# Nanobody replacements against an enamine/imine deaminase

The target was an enamine/imine deaminase from Betaproteobacteria, possibly a single domain of the protein. Its site consisted of a helical face rich in charged residues, the neighbouring loops and a little of one strand. The binder was a nanobody (VHH) of 119 residues.

Target sequence: MSISTSGPVTRHHVGARLSEIAIHHGTVYLAGQIPENSPGADMRVQTEEVLCHVERLLNEAGSSKAHILMCQIFIREAQDIAAMNAVWDAWIVPGHTPPRATVIAPAINPDYRIEVIVTAAQIAAD

Starting nanobody: QVQLVESGGGLVQAGGSLRLSCAASGYTVSKYDHGWYRQAPGKERELVAGIIIGSDMTYYADSVKGRFTISRDNAKNTVYLQMNSLKPEDTAVYYCAARKHRLRGNAYWGQGTQVTVSS

Predicted complex (target, then binder):
Amino acid sequence: MSISTSGPVTRHHVGARLSEIAIHHGTVYLAGQIPENSPGADMRVQTEEVLCHVERLLNEAGSSKAHILMCQIFIREAQDIAAMNAVWDAWIVPGHTPPRATVIAPAINPDYRIEVIVTAAQIAAD
Amino acid sequence: QVQLVESGGGLVQAGGSLRLSCAASGYTVSKYDHGWYRQAPGKERELVAGIIIGSDMTYYADSVKGRFTISRDNAKNTVYLQMNSLKPEDTAVYYCAARKHRLRGNAYWGQGTQVTVSS
């Protein structure tokens, strides 16, 4: 007989260097989301794009923005935090706000003001 | 292989409307992020509107929000930009781009279409 020693990991959008999604035991891990379509745009636009990526990938993984377990946000400039929060506050689900950490950590690409890392719970099946 | 062809540009008076089309071939539009970008003389190319792979989630530059609408027609394999309430400052070459988000790959670009808004 064969016994699995690691449990299954499901991956979506597997590339040579990273996967966009990994799922293990009902927990969804997203690769860092960056504003690749809006380089050089202001923080409001870049945050809107990044949160769209997060929402789409969570939905694909059987989760939602209401099921985020942890959100880590990296921004380039402290003065951008108000613009980022305005988009965030309009995006979150009242009563289901996730744990969040926001720190200044410049992305390598100077045209990106923000990067977001999310873990989430899959929506339970009956 | 992958090809994007913009059309629908032209000369229009301020306050008028135009619809740009981006006909895609070599891929399925529902499997890519799409964006419209513009470049005015002497300026850098800037995002105008984006639409996210596999969804109808969209985002817009502040300068066009409320006036422009990006959309996708999967049956025609085409992405659109409806431009209303046009202003002279909207004058630019408009480009359609596609990006295969999942692999962080390079964007594919069309050759652009001129939009000129006269006052």

Both chains are numbered sequentially, without an antibody scheme. All structures and effects described here were computed for the binding interface, and none was measured.

At the start, the nanobody's CDR2 lay against target helix residues E49, C52, E55 and R56, while its framework reached target S38, R44 and E48. CDR1 met target N37, and CDR3 ran along the region containing E20, Q33 and E36. Each trial was made on, and compared with, the best design up to that point, called the parent sequence.

## Trial 1: I to R at position 53

Carrying I to R at position 53 in CDR2, the predicted complex appeared more stable than that of the parent sequence. Binder I53 had packed on target R56 and made a backbone hydrogen bond to it. R53 kept the packing, lost the hydrogen bond and placed positive charge near that same arginine. Binder R104 also stopped packing on target I34. These contacts did not explain the gain. The replacement was carried forward.

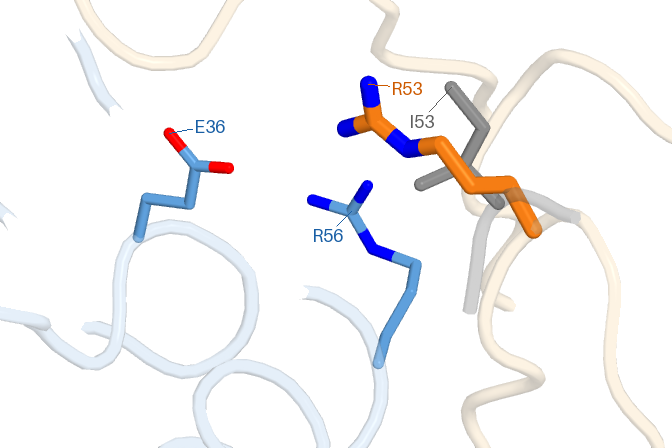
I to R at position 53 near target E36 and R56, with the old side chain in gray, the new one in orange and target residues in blue. Throughout, dashed lines are the polar contacts of just the one model drawn; only those that persist from model to model count as bonds in the text.

## Trial 2: Y to F at position 59

The binder bearing Y to F at position 59 in CDR2 was predicted to engage the target more tightly than the parent sequence. Binder Y59 had packed on target E49 and hydrogen-bonded to N37, whereas F59 kept only the packing. A hydroxyl must shed water to enter an interface, and this hydrogen bond may not have repaid that cost. F59 was retained.

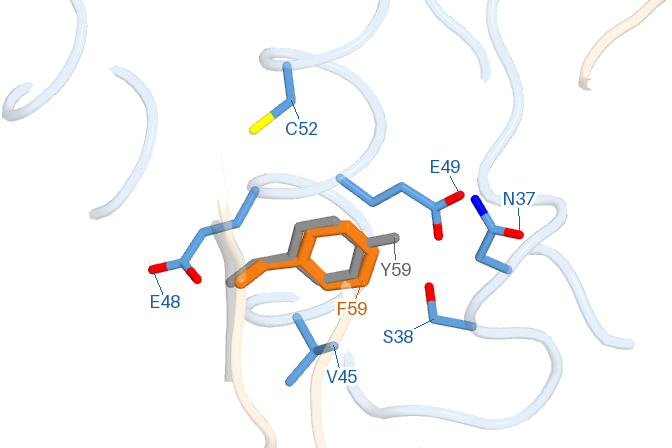
Y to F at position 59, with target N37, S38, V45, E48, E49 and C52.

## Trial 3: R to Y at position 99 and H to T at position 101

In the variant with R to Y at position 99 and H to T at position 101, both in CDR3, modelled recognition of the target was far poorer than in the parent sequence. Binder R99 had packed on target E36 and hydrogen-bonded to its backbone and to N37. Y99 merely packed on N37, and binder R102 lost its backbone hydrogen bond to E36.

H101 only grazed E36 in this parent, as did T101. The loss of polar contacts around position 99 was therefore the likelier cause, although neither replacement was tested alone. Both were dropped.

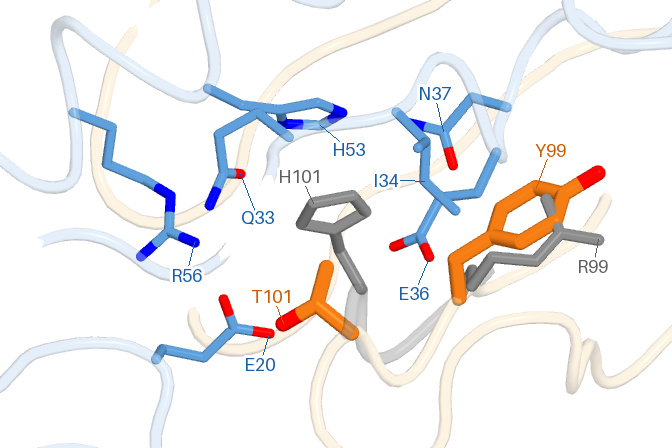
R to Y at position 99 and H to T at position 101, with target E20, Q33, I34, E36, N37, H53 and R56.

## Trial 4: M to L at position 57 and H to R at position 101

Per the model, binding moved upward from the parent sequence after M to L at position 57 in CDR2 and H to R at position 101 in CDR3. Binder L57 packed on target C52, E55 and R56, just as methionine had. Where H101 had hardly reached the target, R101 formed salt bridges with E20 and E36, hydrogen-bonded to Q33 and packed on E36 and H53. Elsewhere, binder F59 gained packing on target E48, and binder D33 packed on N37 while coming near the like charge of E49.

A long, positive side chain plausibly suited this acidic patch, but the gain could only be credited to the pair. Both replacements entered the parent sequence.

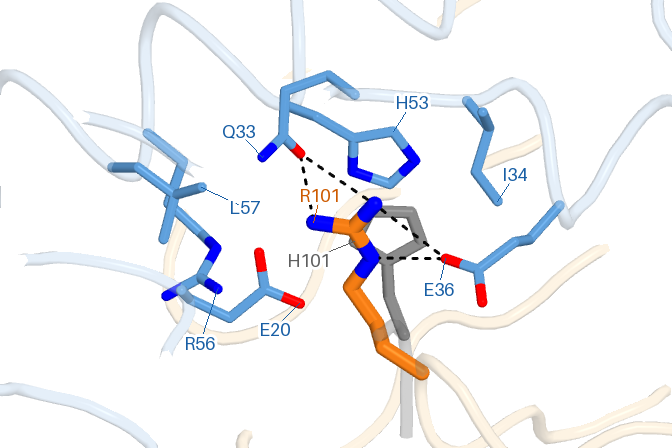
H to R at position 101, with target E20, Q33, I34, E36, H53, R56 and L57.

## Trial 5: R to H at position 102

Introducing R to H at position 102 in CDR3 lowered predicted binding. Binder R102 had packed on target L18 and E20, formed a salt bridge with E20, and made hydrogen bonds to the G32 backbone and, through its own backbone, to E36. H102 kept only the packing on E20. Binder R53 picked up a salt bridge with E20, while binder D33 stopped packing on N37 and moved away from E49. Histidine, shorter and mostly uncharged, probably could not span the same partners. R102 stayed.

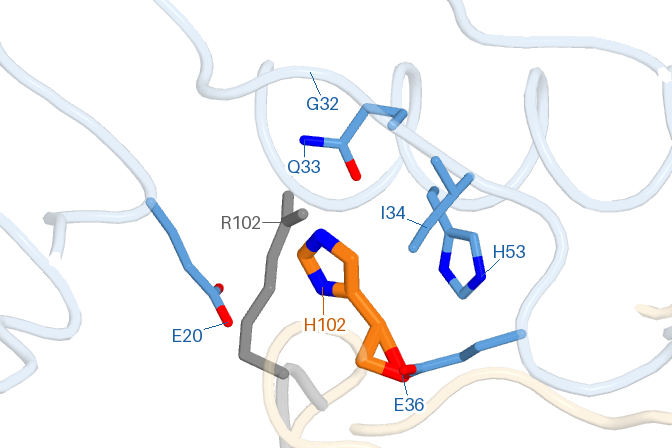
R to H at position 102, with the old binder laid onto the new pose, near target E20, G32, Q33, I34, E36 and H53.

## Trial 6: L to W at position 103

Judged against the parent sequence, L to W at position 103 in CDR3 conferred essentially no change in predicted binding. Neither side chain made lasting contact with the target, so the larger ring apparently had nothing to bind. Binder R101 gained a hydrogen bond to target H53 without evident benefit. The replacement was not kept.

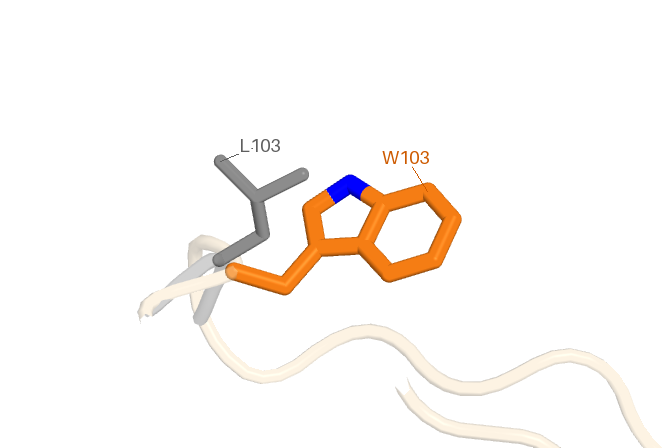
L to W at position 103, with no target residue close enough to be drawn.

## Trial 7: R to E at position 53

Carrying R to E at position 53, the modelled complex appeared about as stable as that of the parent sequence. Binder E53 still packed on target R56 and turned a like-charge pairing into a salt bridge. Since opposite charges performed alike, charge seemed to matter little here. The earlier gain over isoleucine may instead have reflected a preference for a flexible, polar side chain. R53 remained.

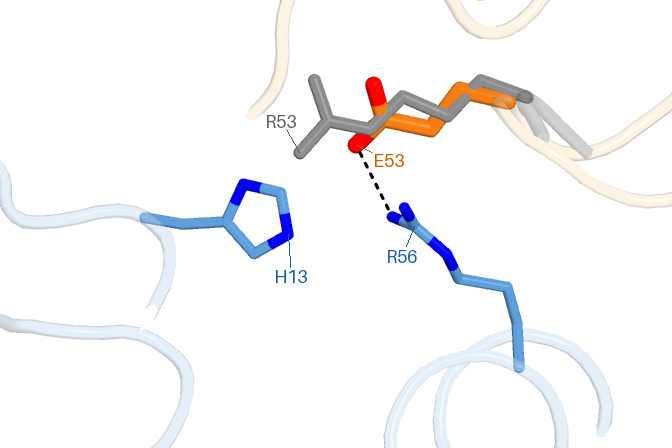
R to E at position 53, with target H13 and R56.

## Trial 8: L to K at position 57

The binder bearing L to K at position 57 was predicted to engage the target less tightly than the parent sequence. Binder K57 packed on target C52 and E55 and added a salt bridge with E55, but lost leucine's packing on R56. Binder D33 came near the like charge of target E36, and binder I52 gained packing on H53. Nonpolar coverage of the helix seemed to be worth more than the new ion pair, and L57 was retained.

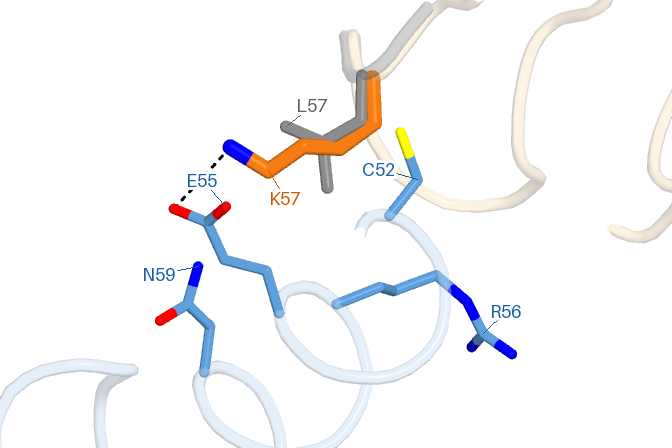
L to K at position 57, with target C52, E55, R56 and N59.

## Trial 9: I to W at position 52

In the variant with I to W at position 52 in CDR2, predicted recognition was far poorer than in the parent sequence. Binder I52 had packed on target C52 and R56. W52 spread over N37, E49, C52 and H53 but left R56. Binder D33 lost its packing on N37, and binder F59 exchanged packing on E49 for V45. The bulky ring probably displaced its neighbours, so touching more of the target did not help. It was discarded.

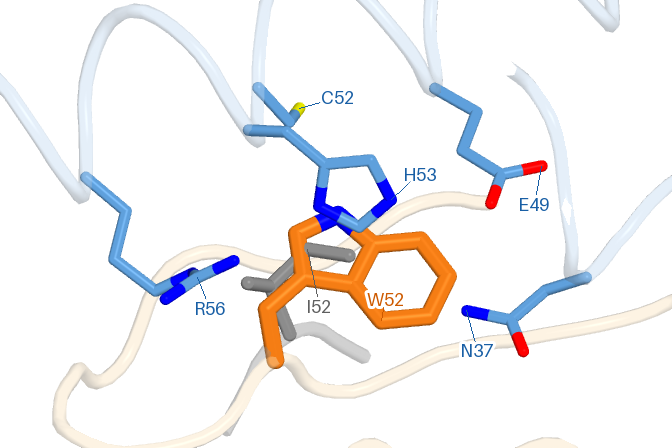
I to W at position 52, with target N37, E49, C52, H53 and R56.

## Trial 10: D to L at position 33

Per the model, binding fell far below that of the parent sequence after D to L at position 33 in CDR1. Binder D33 had hydrogen-bonded to and packed on target N37, despite lying near acidic E49. L33 packed on H53 instead. Binder H34 gained a backbone hydrogen bond to N37 and binder I52 packed on H53, but binder R53 lost its packing on R56. The aspartate's polar link to N37 apparently outweighed any repulsion, and D33 stayed.

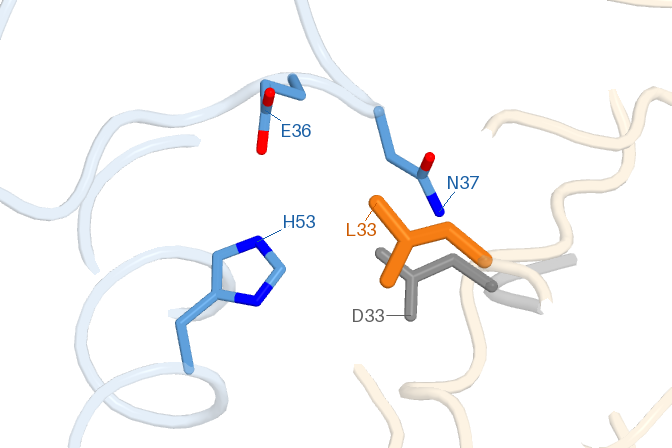
D to L at position 33, with target E36, N37 and H53.

## Trial 11: S to T at position 55

Introducing S to T at position 55 in CDR2 left predicted binding about the same. Binder S55 had only brushed target R56, while T55, with its extra methyl group, packed on it. The added contact was presumably too minor to matter, and the parent sequence was unchanged.

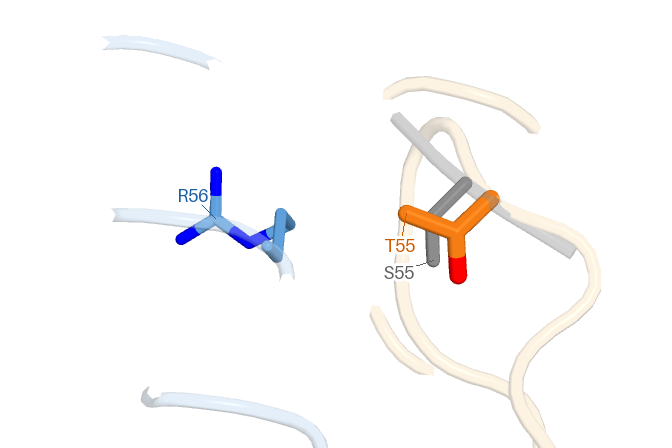
S to T at position 55, with target R56.

## Trial 12: F to I at position 59

Judged against the parent sequence, F to I at position 59 conferred diminished binding in the model. Both side chains packed on target E48 and E49, and binder I52 gained packing on H53, so the contacts alone did not account for the decline. A flat ring may have covered the nonpolar stems of the glutamates better than a smaller, branched group. F59 was kept.

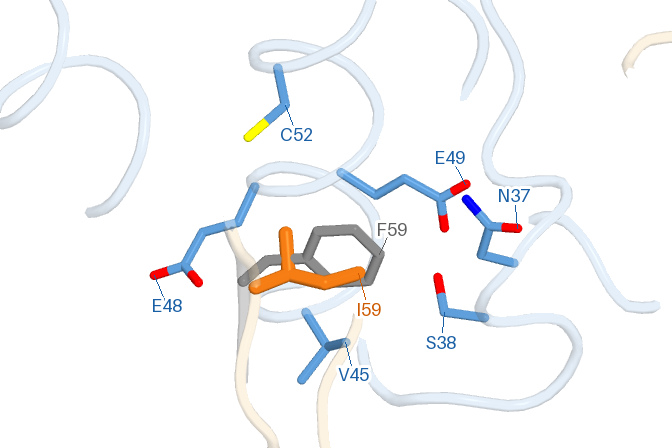
F to I at position 59, with target N37, S38, V45, E48, E49 and C52.

## Trial 13: L to S at position 57 and F to L at position 59

Carrying L to S at position 57 and F to L at position 59, the predicted complex appeared less stable than that of the parent sequence. Binder S57 reached only target C52, giving up E55 and R56, while L59 still packed on E48 and E49. Binder I52 traded R56 for H53. In the framework, D62 lost its packing on target R44, and K65 its salt bridge with E48. The smaller side chains may have loosened the fit along the helix, though their effects could not be separated. Neither was kept.

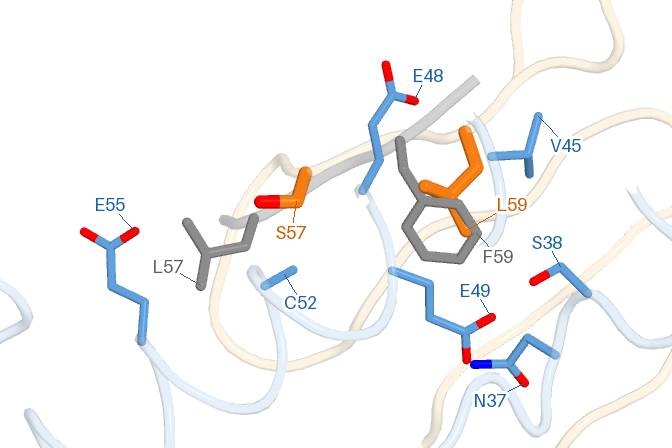
L to S at position 57 and F to L at position 59, with target N37, S38, V45, E48, E49, C52 and E55.

## Trial 14: I to R at position 52

The binder bearing I to R at position 52 was predicted to engage the target far less tightly than the parent sequence. The variant could not be placed reliably, so its contacts were unknown. Binder I52 had rested on target C52 and R56, and together with the tryptophan result, this suggested a spot with little room for large side chains. Positive charge beside R56 may have added to the cost. I52 remained.

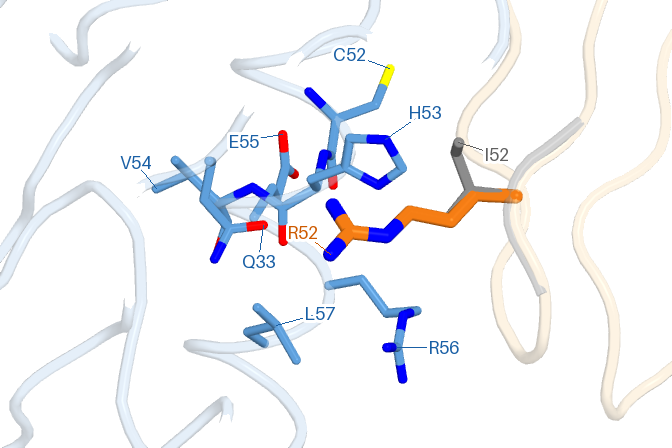
I to R at position 52, with the variant laid onto the earlier design's pose, near target Q33, C52, H53, V54, E55, R56 and L57.

## Trial 15: T to A at position 58 and F to Y at position 59

In the variant with T to A at position 58 and F to Y at position 59, both in CDR2, modelled recognition was poorer than in the parent sequence. Binder position 58 made only marginal contact with target C52 in either form. Y59 kept the packing on E48 and E49 and restored the hydrogen bond to N37. The decline agreed with the earlier preference for phenylalanine, although A58 may have contributed. Both replacements were dropped.

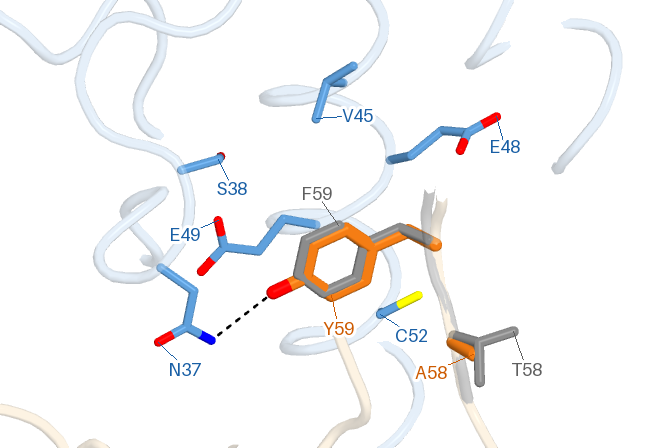
T to A at position 58 and F to Y at position 59, with target N37, S38, V45, E48, E49 and C52.

## Final design

The best design came from trial 4 and carried I to R at position 53, M to L at position 57, Y to F at position 59 and H to R at position 101. Its predicted binding was far better than that of the starting nanobody, and its interface was modelled with confidence.

Final sequence: QVQLVESGGGLVQAGGSLRLSCAASGYTVSKYDHGWYRQAPGKERELVAGIIRGSDLTFYADSVKGRFTISRDNAKNTVYLQMNSLKPEDTAVYYCAARKRRLRGNAYWGQGTQVTVSS

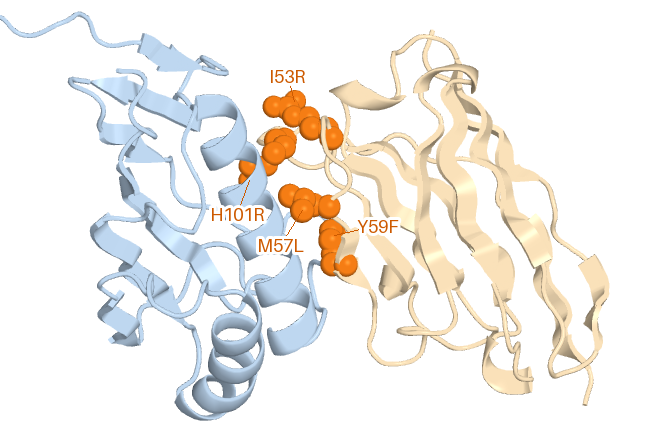
The whole final complex, with the target in pale blue, the binder in pale orange and side chains that differ from the start as orange spheres.

## What the predictions favored

Along the target helix, the predictions favored nonpolar binder side chains of fitting size: compact I52 on C52 and R56, L57 across C52, E55 and R56, and an aromatic ring without a hydroxyl at position 59 on E48 and E49.

Around the target loops, they favored polar contacts. Binder D33 and R99 held N37, while the long, positive R99, R101 and R102 served the region around E20 and E36. The evidence for R99 and R101 came only from paired replacements. Framework D62 and K65 formed salt bridges with target R44 and E48 but were never varied.

Binder position 53 accepted either charge, and the replacements at 55 and 103 made little difference. The changes to avoid were large side chains at 52, leucine at 33, lysine at 57, isoleucine or tyrosine at 59, and loss of the contact-making CDR3 arginines. An extra salt bridge or hydrogen bond did not by itself improve predicted binding.